# Substitutions in a minibinder against an SDR family oxidoreductase

The target is an SDR family NAD(P)-dependent oxidoreductase from Pseudomonadota.

Target sequence: MTMTYDFSGQVALVTGSASGMGLAAARAFANAGASVALADIRADVLDAATQELAAAGHRVIGLAGDISDEAYVKSLVEQTVKTFGRLDAAFNNAGIQTPAVETADVSSEVFDHINAINLRGVWLCMKYELRMK

Starting binder: MEEKVLQAFRLIYEIKKEYGAPNAPGTLIINLEDGKKVVIPFGNLKLKSLDELTEKVKEEIEKELKQ

Folding the sequences together gives this model.
Amino acid sequence: MTMTYDFSGQVALVTGSASGMGLAAARAFANAGASVALADIRADVLDAATQELAAAGHRVIGLAGDISDEAYVKSLVEQTVKTFGRLDAAFNNAGIQTPAVETADVSSEVFDHINAINLRGVWLCMKYELRMK
Amino acid sequence: MEEKVLQAFRLIYEIKKEYGAPNAPGTLIINLEDGKKVVIPFGNLKLKSLDELTEKVKEEIEKELKQ
């Protein structure tokens, strides 16, 4: 991606950012001059992604955790602001795919896990991002 | 201010387009300088081009600024 964007002095938070579109978004924000907080449940993958961006000279932190955990989400937003002084953009990208099975074959445990991430987790991210001053 | 919201939106849209998923779900929240917030839910934008999406974002920004 060419450098057509300018986020100098801005702070971005991207969930689900250890790989894929989330990492691409985190990298694009960083290339545009933003400080970036990366969040992902996969601690080792996140650490590697965070170190890659830091080695390129970007201002980044990685905060591993599960967005279905309210304490983690609160801390994620708070630590982002504590570290960088502000939060200007939040891209809530984290989620898990629904299984490719018939509806009647989805176990209660799988259904609850999907909703804990894709519903509760997304709501928690919005809650704390919108409450932030 | 409008420019930063549009830039963030375009940045994410172009990434989704590169991944072949221009309508993939996700929510972008932008804090404006006056304390207002713009919330853009990507998965509900059934538009086929960056131009159409850009105009929708401009409409949402104008709506927020009139409040």

All structures and binding effects here are computed predictions, not experimental measurements.

## A to N at position 8, L to A at 11, Y to I at 19

In the binder's first helix, A8 touches target F7 and F29, and L11 touches target Y5, A28 and F29. Y19 lies against target G20, M21 and A24, hydrogen-bonding to the G20 backbone.

Carrying these substitutions, the binder is predicted to be far weaker than the starting sequence, which remains the working design. No reliable pose emerges. Added polarity and lost bulk may both suit this hydrophobic surface poorly.

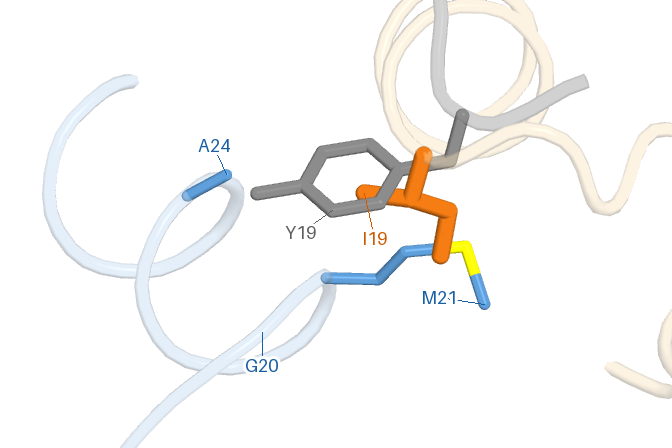
Y to I at position 19, overlaid on the earlier pose near target G20, M21 and A24, with the old side chain gray, the new orange and target residues blue. Throughout, dashed lines are the polar contacts of just the one model drawn; the description keeps to bonds found in a majority of the models.

## L to P at position 11, F to I at 42

Binder L11 meets target Y5, A28 and F29; F42, on the second strand, touches target F91.

The mutant is predicted to associate less readily than the working design. Its placement is uncertain, but proline lacks a backbone NH and could disrupt the helix.

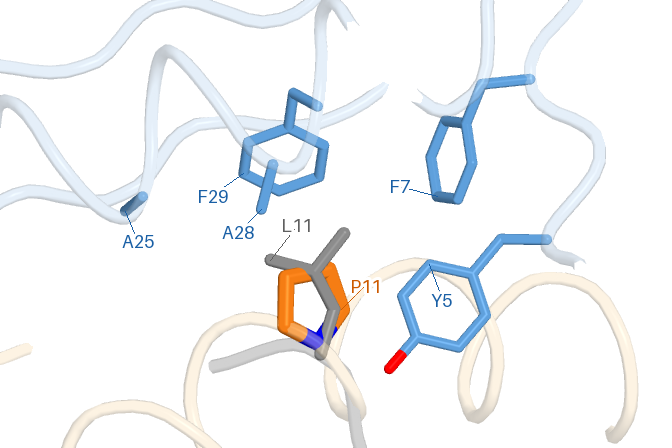
L to P at position 11, near target Y5, F7, A28 and F29.

## I to A at position 15, I to L at 30

The binder's helical I15 covers target M21, A24 and A25, while I30, on the first strand, touches target A89.

These substitutions may make the binder less potent in predicted binding. No dependable pose shows which matters more, though alanine offers much less hydrophobic surface.

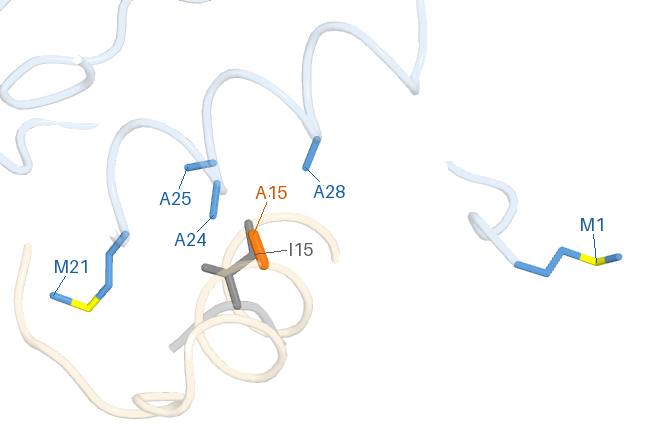
I to A at position 15, near target M21, A24 and A25.

## K to Y at position 4, I to F at 15, T to V at 27

Binder K4 touches target Q10, and I15 covers target M21, A24 and A25. Binder T27 pairs its backbone with target N92 and touches M126.

This mutant is probably a weaker binder than the working design, by prediction. Its pose is unresolved; crowding by the ring at 15 is one possibility.

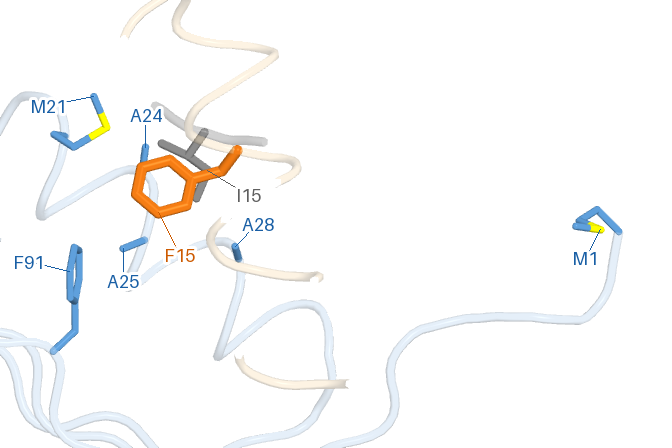
I to F at position 15, near target M21, A24 and A25.

## K to E at position 4, Q to L at 7, Y to H at 19

Binder K4 touches target Q10. Q7 lies against target Y5 and F7 and bonds to the D6 backbone, while Y19 covers target G20, M21 and A24.

The mutant is expected to associate about as readily as the working design and is not kept. Binder E4 grazes target F7 and Q10, L7 retains the aromatic contacts, and H19 keeps only target M21. Both backbone hydrogen bonds go, suggesting neither is essential.

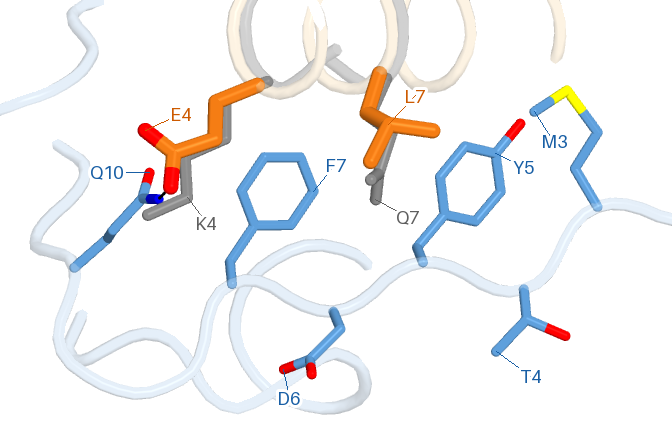
Q to L at position 7 and K to E at 4, near target Y5, D6, F7 and Q10.

## L to A at position 11, Y to L at 19, F to Q at 42

Binder L11 spans target Y5, A28 and F29, Y19 covers target G20, M21 and A24, and F42 touches target F91.

Together, the substitutions lower predicted potency. Binder A11 reaches only target Y5, L19 only target M21, and Q42 nothing consistently. Reduced hydrophobic coverage is a likely cause.

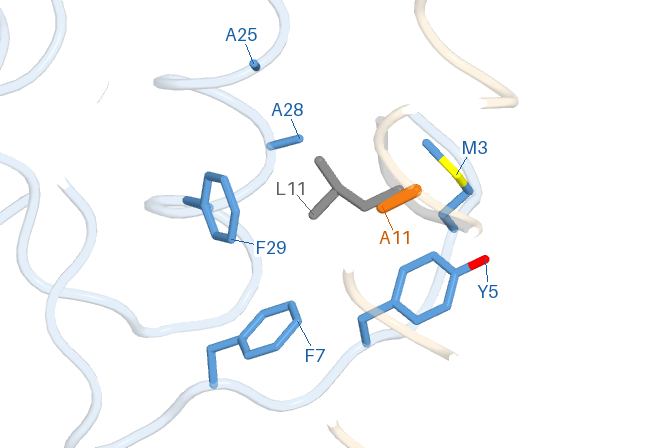
L to A at position 11, near target Y5, A28 and F29.

## K to A at position 4, Y to K at 19, L to F at 28

Binder K4 meets target Q10, and Y19 covers target G20, M21 and A24. On the first strand, L28 rests against target F91.

With these substitutions, the binder is predicted to be far weaker, and no trustworthy pose results. Charge at 19 or bulk at 28 could be responsible.

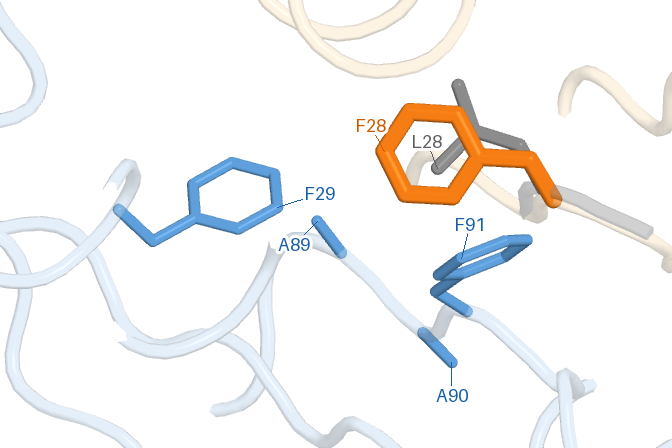
L to F at position 28, near target F29 and F91.

## I to P at position 15, N to E at 31, F to I at 42

Binder I15 covers target M21, A24 and A25, and F42 touches target F91. N31 hydrogen-bonds to the backbones of target L87 and D88.

The mutant is predicted to associate far less readily, with no settled pose. Proline may distort the helix, and glutamate may repel target D88.

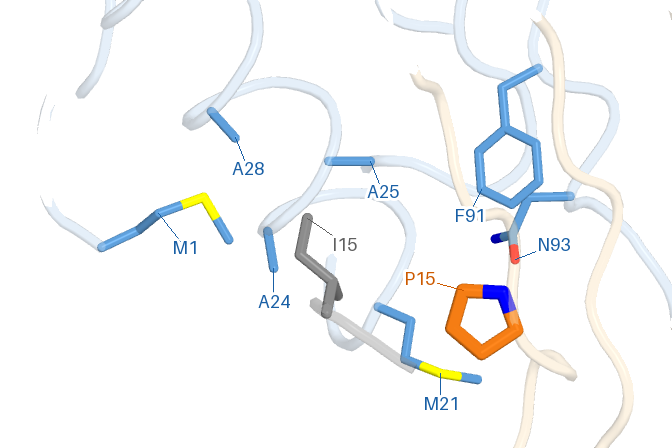
I to P at position 15, overlaid on the earlier pose near target M21, A24 and A25.

## I to A at position 15

Binder I15, against target M21, A24 and A25, now changes alone.

Alanine renders the binder less potent in prediction. The pose is again uncertain, but this substitution suffices for a loss, probably because a methyl group cannot fill isoleucine's space.

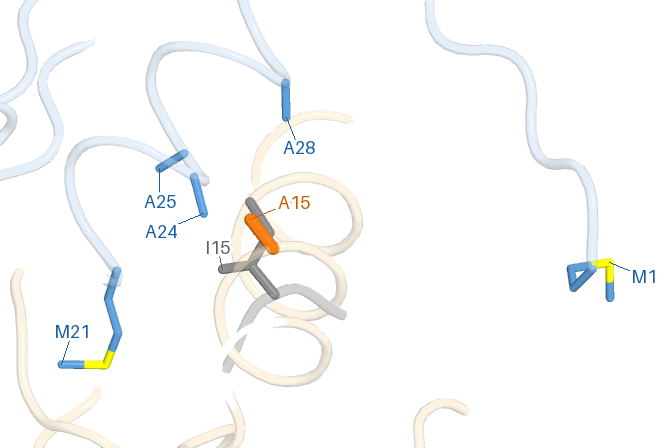
I to A at position 15, near target M21, A24 and A25.

## I to F at position 12

The binder's helical I12 bridges target F29 and F91.

Carrying phenylalanine, the binder is expected to be weaker. F12 keeps only target F91, while binder A8 loses target F29 and binder L28 loses F91. The larger ring seems to displace its neighbors.

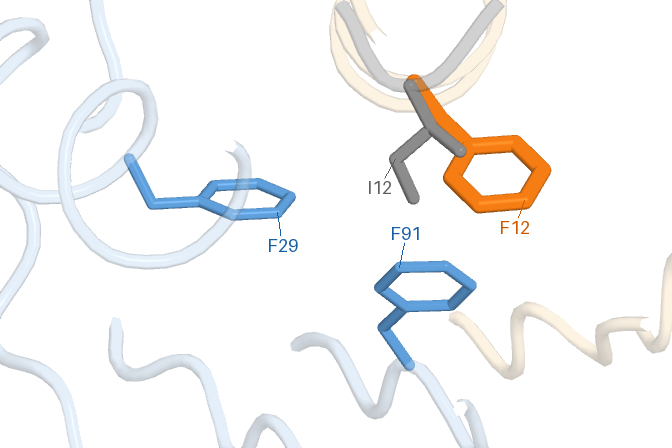
I to F at position 12, near target F29 and F91.

## K to R at position 4

Binder K4, early in the helix, touches target Q10.

The mutant is predicted to associate more readily and becomes the working design. R4 adds target F7, which binder L11 now also reaches, although some contacts disappear, including the salt bridge from binder E33 to target R86. Arginine's flat guanidinium group may suit this aromatic and polar edge.

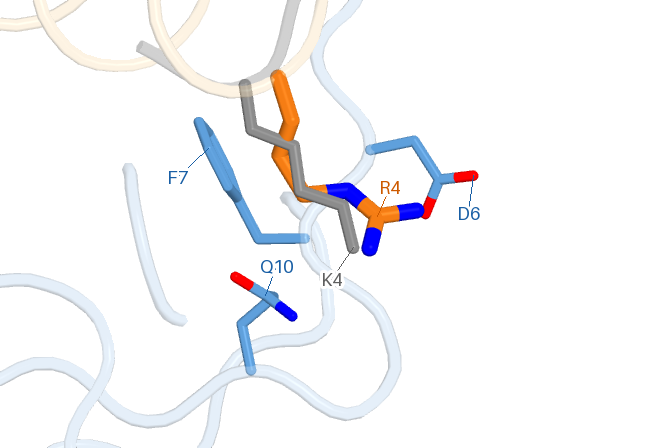
K to R at position 4, near target D6, F7 and Q10.

## R to H at position 10, L to M at 11, G to S at 26

Binder R10 touches target M3, and L11 meets target Y5, F7, A28 and F29. G26, on the first strand, grazes target F91 and N92.

These substitutions raise predicted potency and are carried forward. Binder H10 adds contact and a hydrogen bond with target Y5, M11 keeps leucine's partners, and S26 settles against target F91. Any could contribute. Binder Y19 loses its bond to target G20.

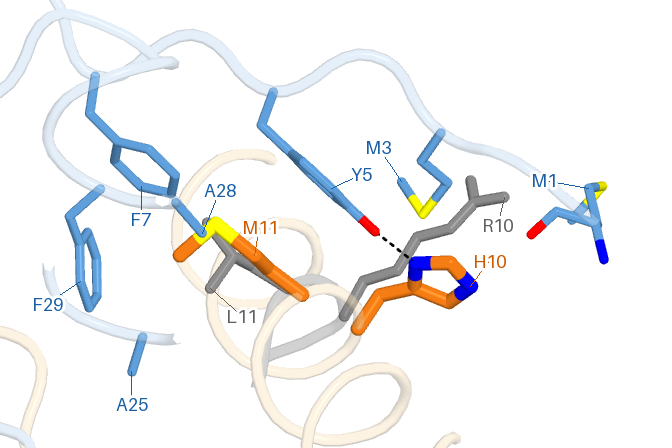
L to M at position 11 and R to H at 10, near target M3, Y5, F7, A28 and F29.

## Q to K at position 7

Binder Q7 touches target Y5 and bonds to the D6 backbone.

With lysine, predicted binding is about the same, so glutamine stays. K7 keeps target Y5 without the bond, suggesting that a long side chain is enough here.

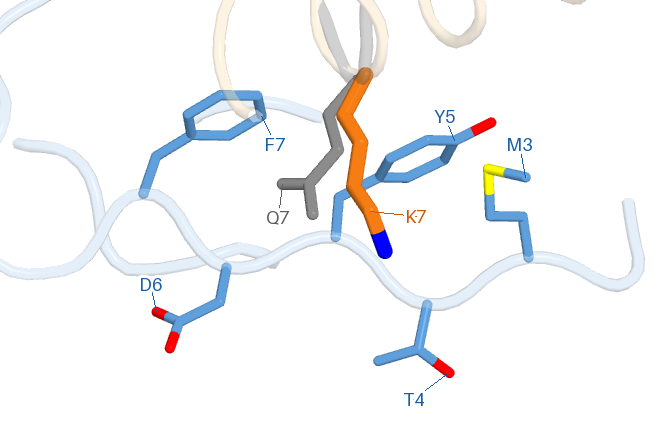
Q to K at position 7, near target Y5, D6 and F7.

## Q to K at position 7, A to I at 8, T to S at 27

Binder Q7 meets target Y5 and D6, A8 touches target F7, and T27 pairs with the backbone of target N92.

The mutant is expected to associate about as readily and is set aside. Binder K7 adds target F7, I8 adds target F29, and S27 bonds further to target N92. Losses elsewhere, including binder I15's contact with target M21, may cancel these gains.

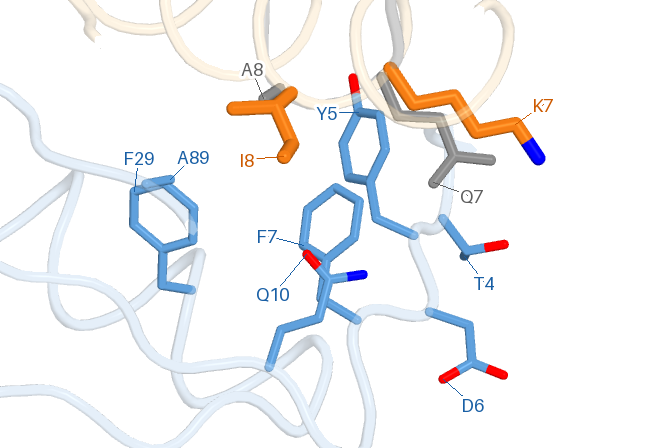
Q to K at position 7 and A to I at 8, near target Y5, F7 and F29.

## R to K at position 4, A to V at 8, I to Q at 15

Binder R4 touches target F7 and Q10, A8 meets target F7, and I15 covers target M21, A24 and A25.

These substitutions render the binder far less potent in prediction. Binder V8 gains target F29, but K4 only skims arginine's partners, and Q15 trades target M21 and A25 for A28. Undoing arginine's gain and placing an amide on a nonpolar patch probably both cost.

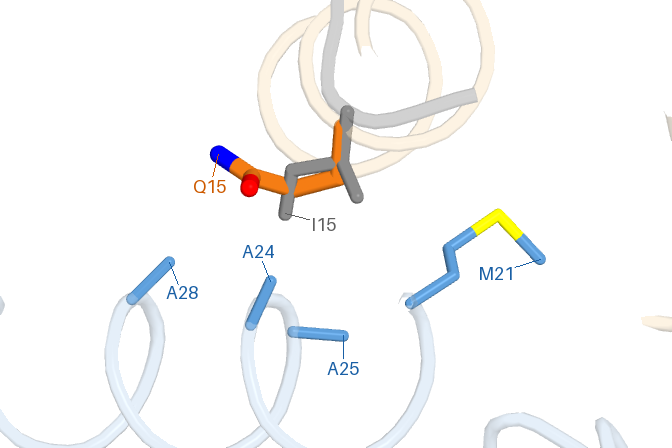
I to Q at position 15, near target M21, A24, A25 and A28.

## Y to F at position 19, A to V at 24

Binder Y19 covers target G20, M21 and A24. The binder's own A24, in a loop, brushes target N118.

Carrying both, the binder is predicted to be stronger and becomes the working design. F19 keeps tyrosine's partners, and binder V24 reaches target Q97. The hydroxyl, no longer bonded to the target, seems dispensable, though either substitution could explain the gain.

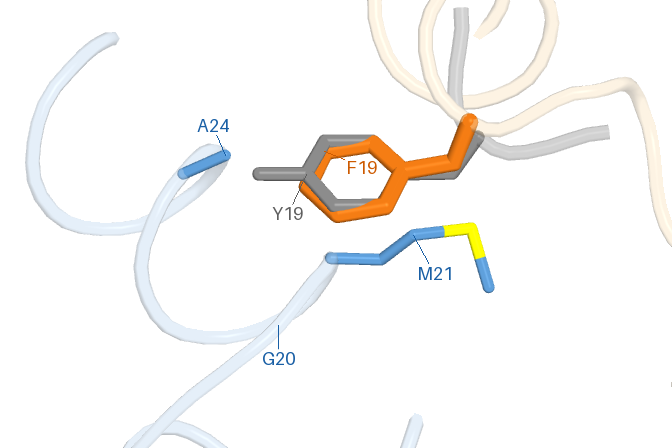
Y to F at position 19, near target G20, M21 and A24.

## L to I at position 28

Binder L28 rests against target F91.

The mutant is predicted to associate far less readily. I28 still touches F91, while binder H10 loses target Y5 and binder P22 loses target M21. Branching nearer the backbone may shift the fit, but the contacts hardly explain so large a drop.

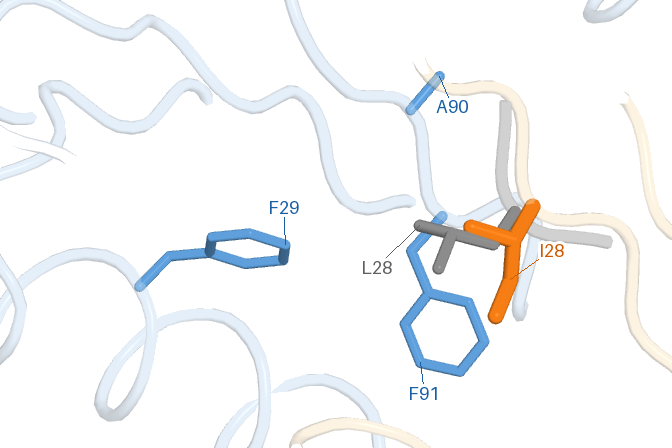
L to I at position 28, near target F29, A90 and F91.

## N to K at position 31, P to R at 41, L to G at 47

Binder N31 bonds to the backbones of target L87 and D88. Binder P41, on the second strand, and L47, in a loop, make no lasting target contact.

The substitutions increase predicted potency and are kept. K31 retains the D88 pairing and exchanges L87 for the backbone of target K133. Binder R41 grazes target M126, and G47 stays clear. Lysine's charge may complement D88, though its effect is not isolated.

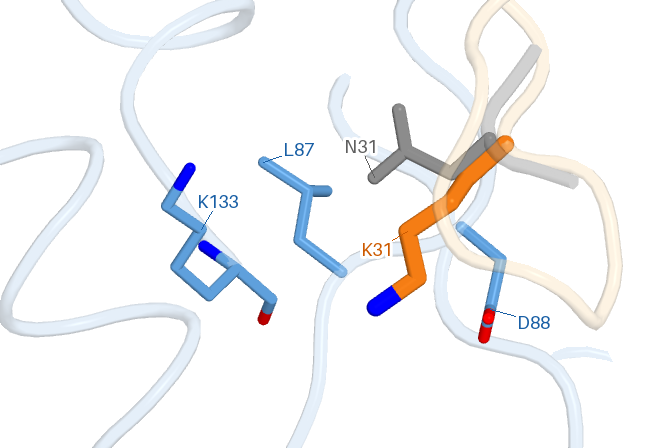
N to K at position 31, near target L87, D88 and K133.

## What the predictions favor

This last mutant is the best overall, with a confidently modelled interface and far stronger predicted binding than the start.

Final binder: MEERVLQAFHMIYEIKKEFGAPNVPSTLIIKLEDGKKVVIRFGNLKGKSLDELTEKVKEEIEKELKQ

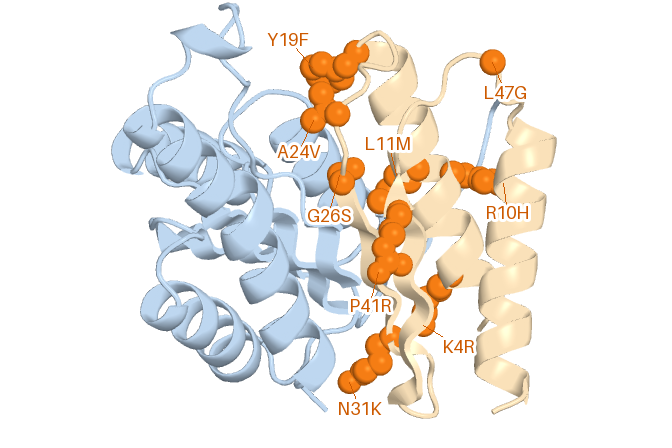
The final complex, with the target pale blue, the binder pale orange and changed side chains as orange spheres.

The predictions favor a hydrophobic helix face: binder M11 against target Y5, F7, A28 and F29, I12 against target F91, and I15 and F19 over the target patch around M21 and A24. At the edge, they favor arginine at binder position 4 and accommodate histidine at 10, while position 7 tolerates several long side chains.

Alongside, binder positions 27, 29 and 31 pair backbones with target N92, A90 and D88, with leucine preferred at 28 against target F91. The predictions argue against alanine at 15, phenylalanine at 12 and isoleucine at 28. Less certainly, since these come in combinations, they also disfavor helix prolines, alanine at 11, and polar or aromatic replacements at 15.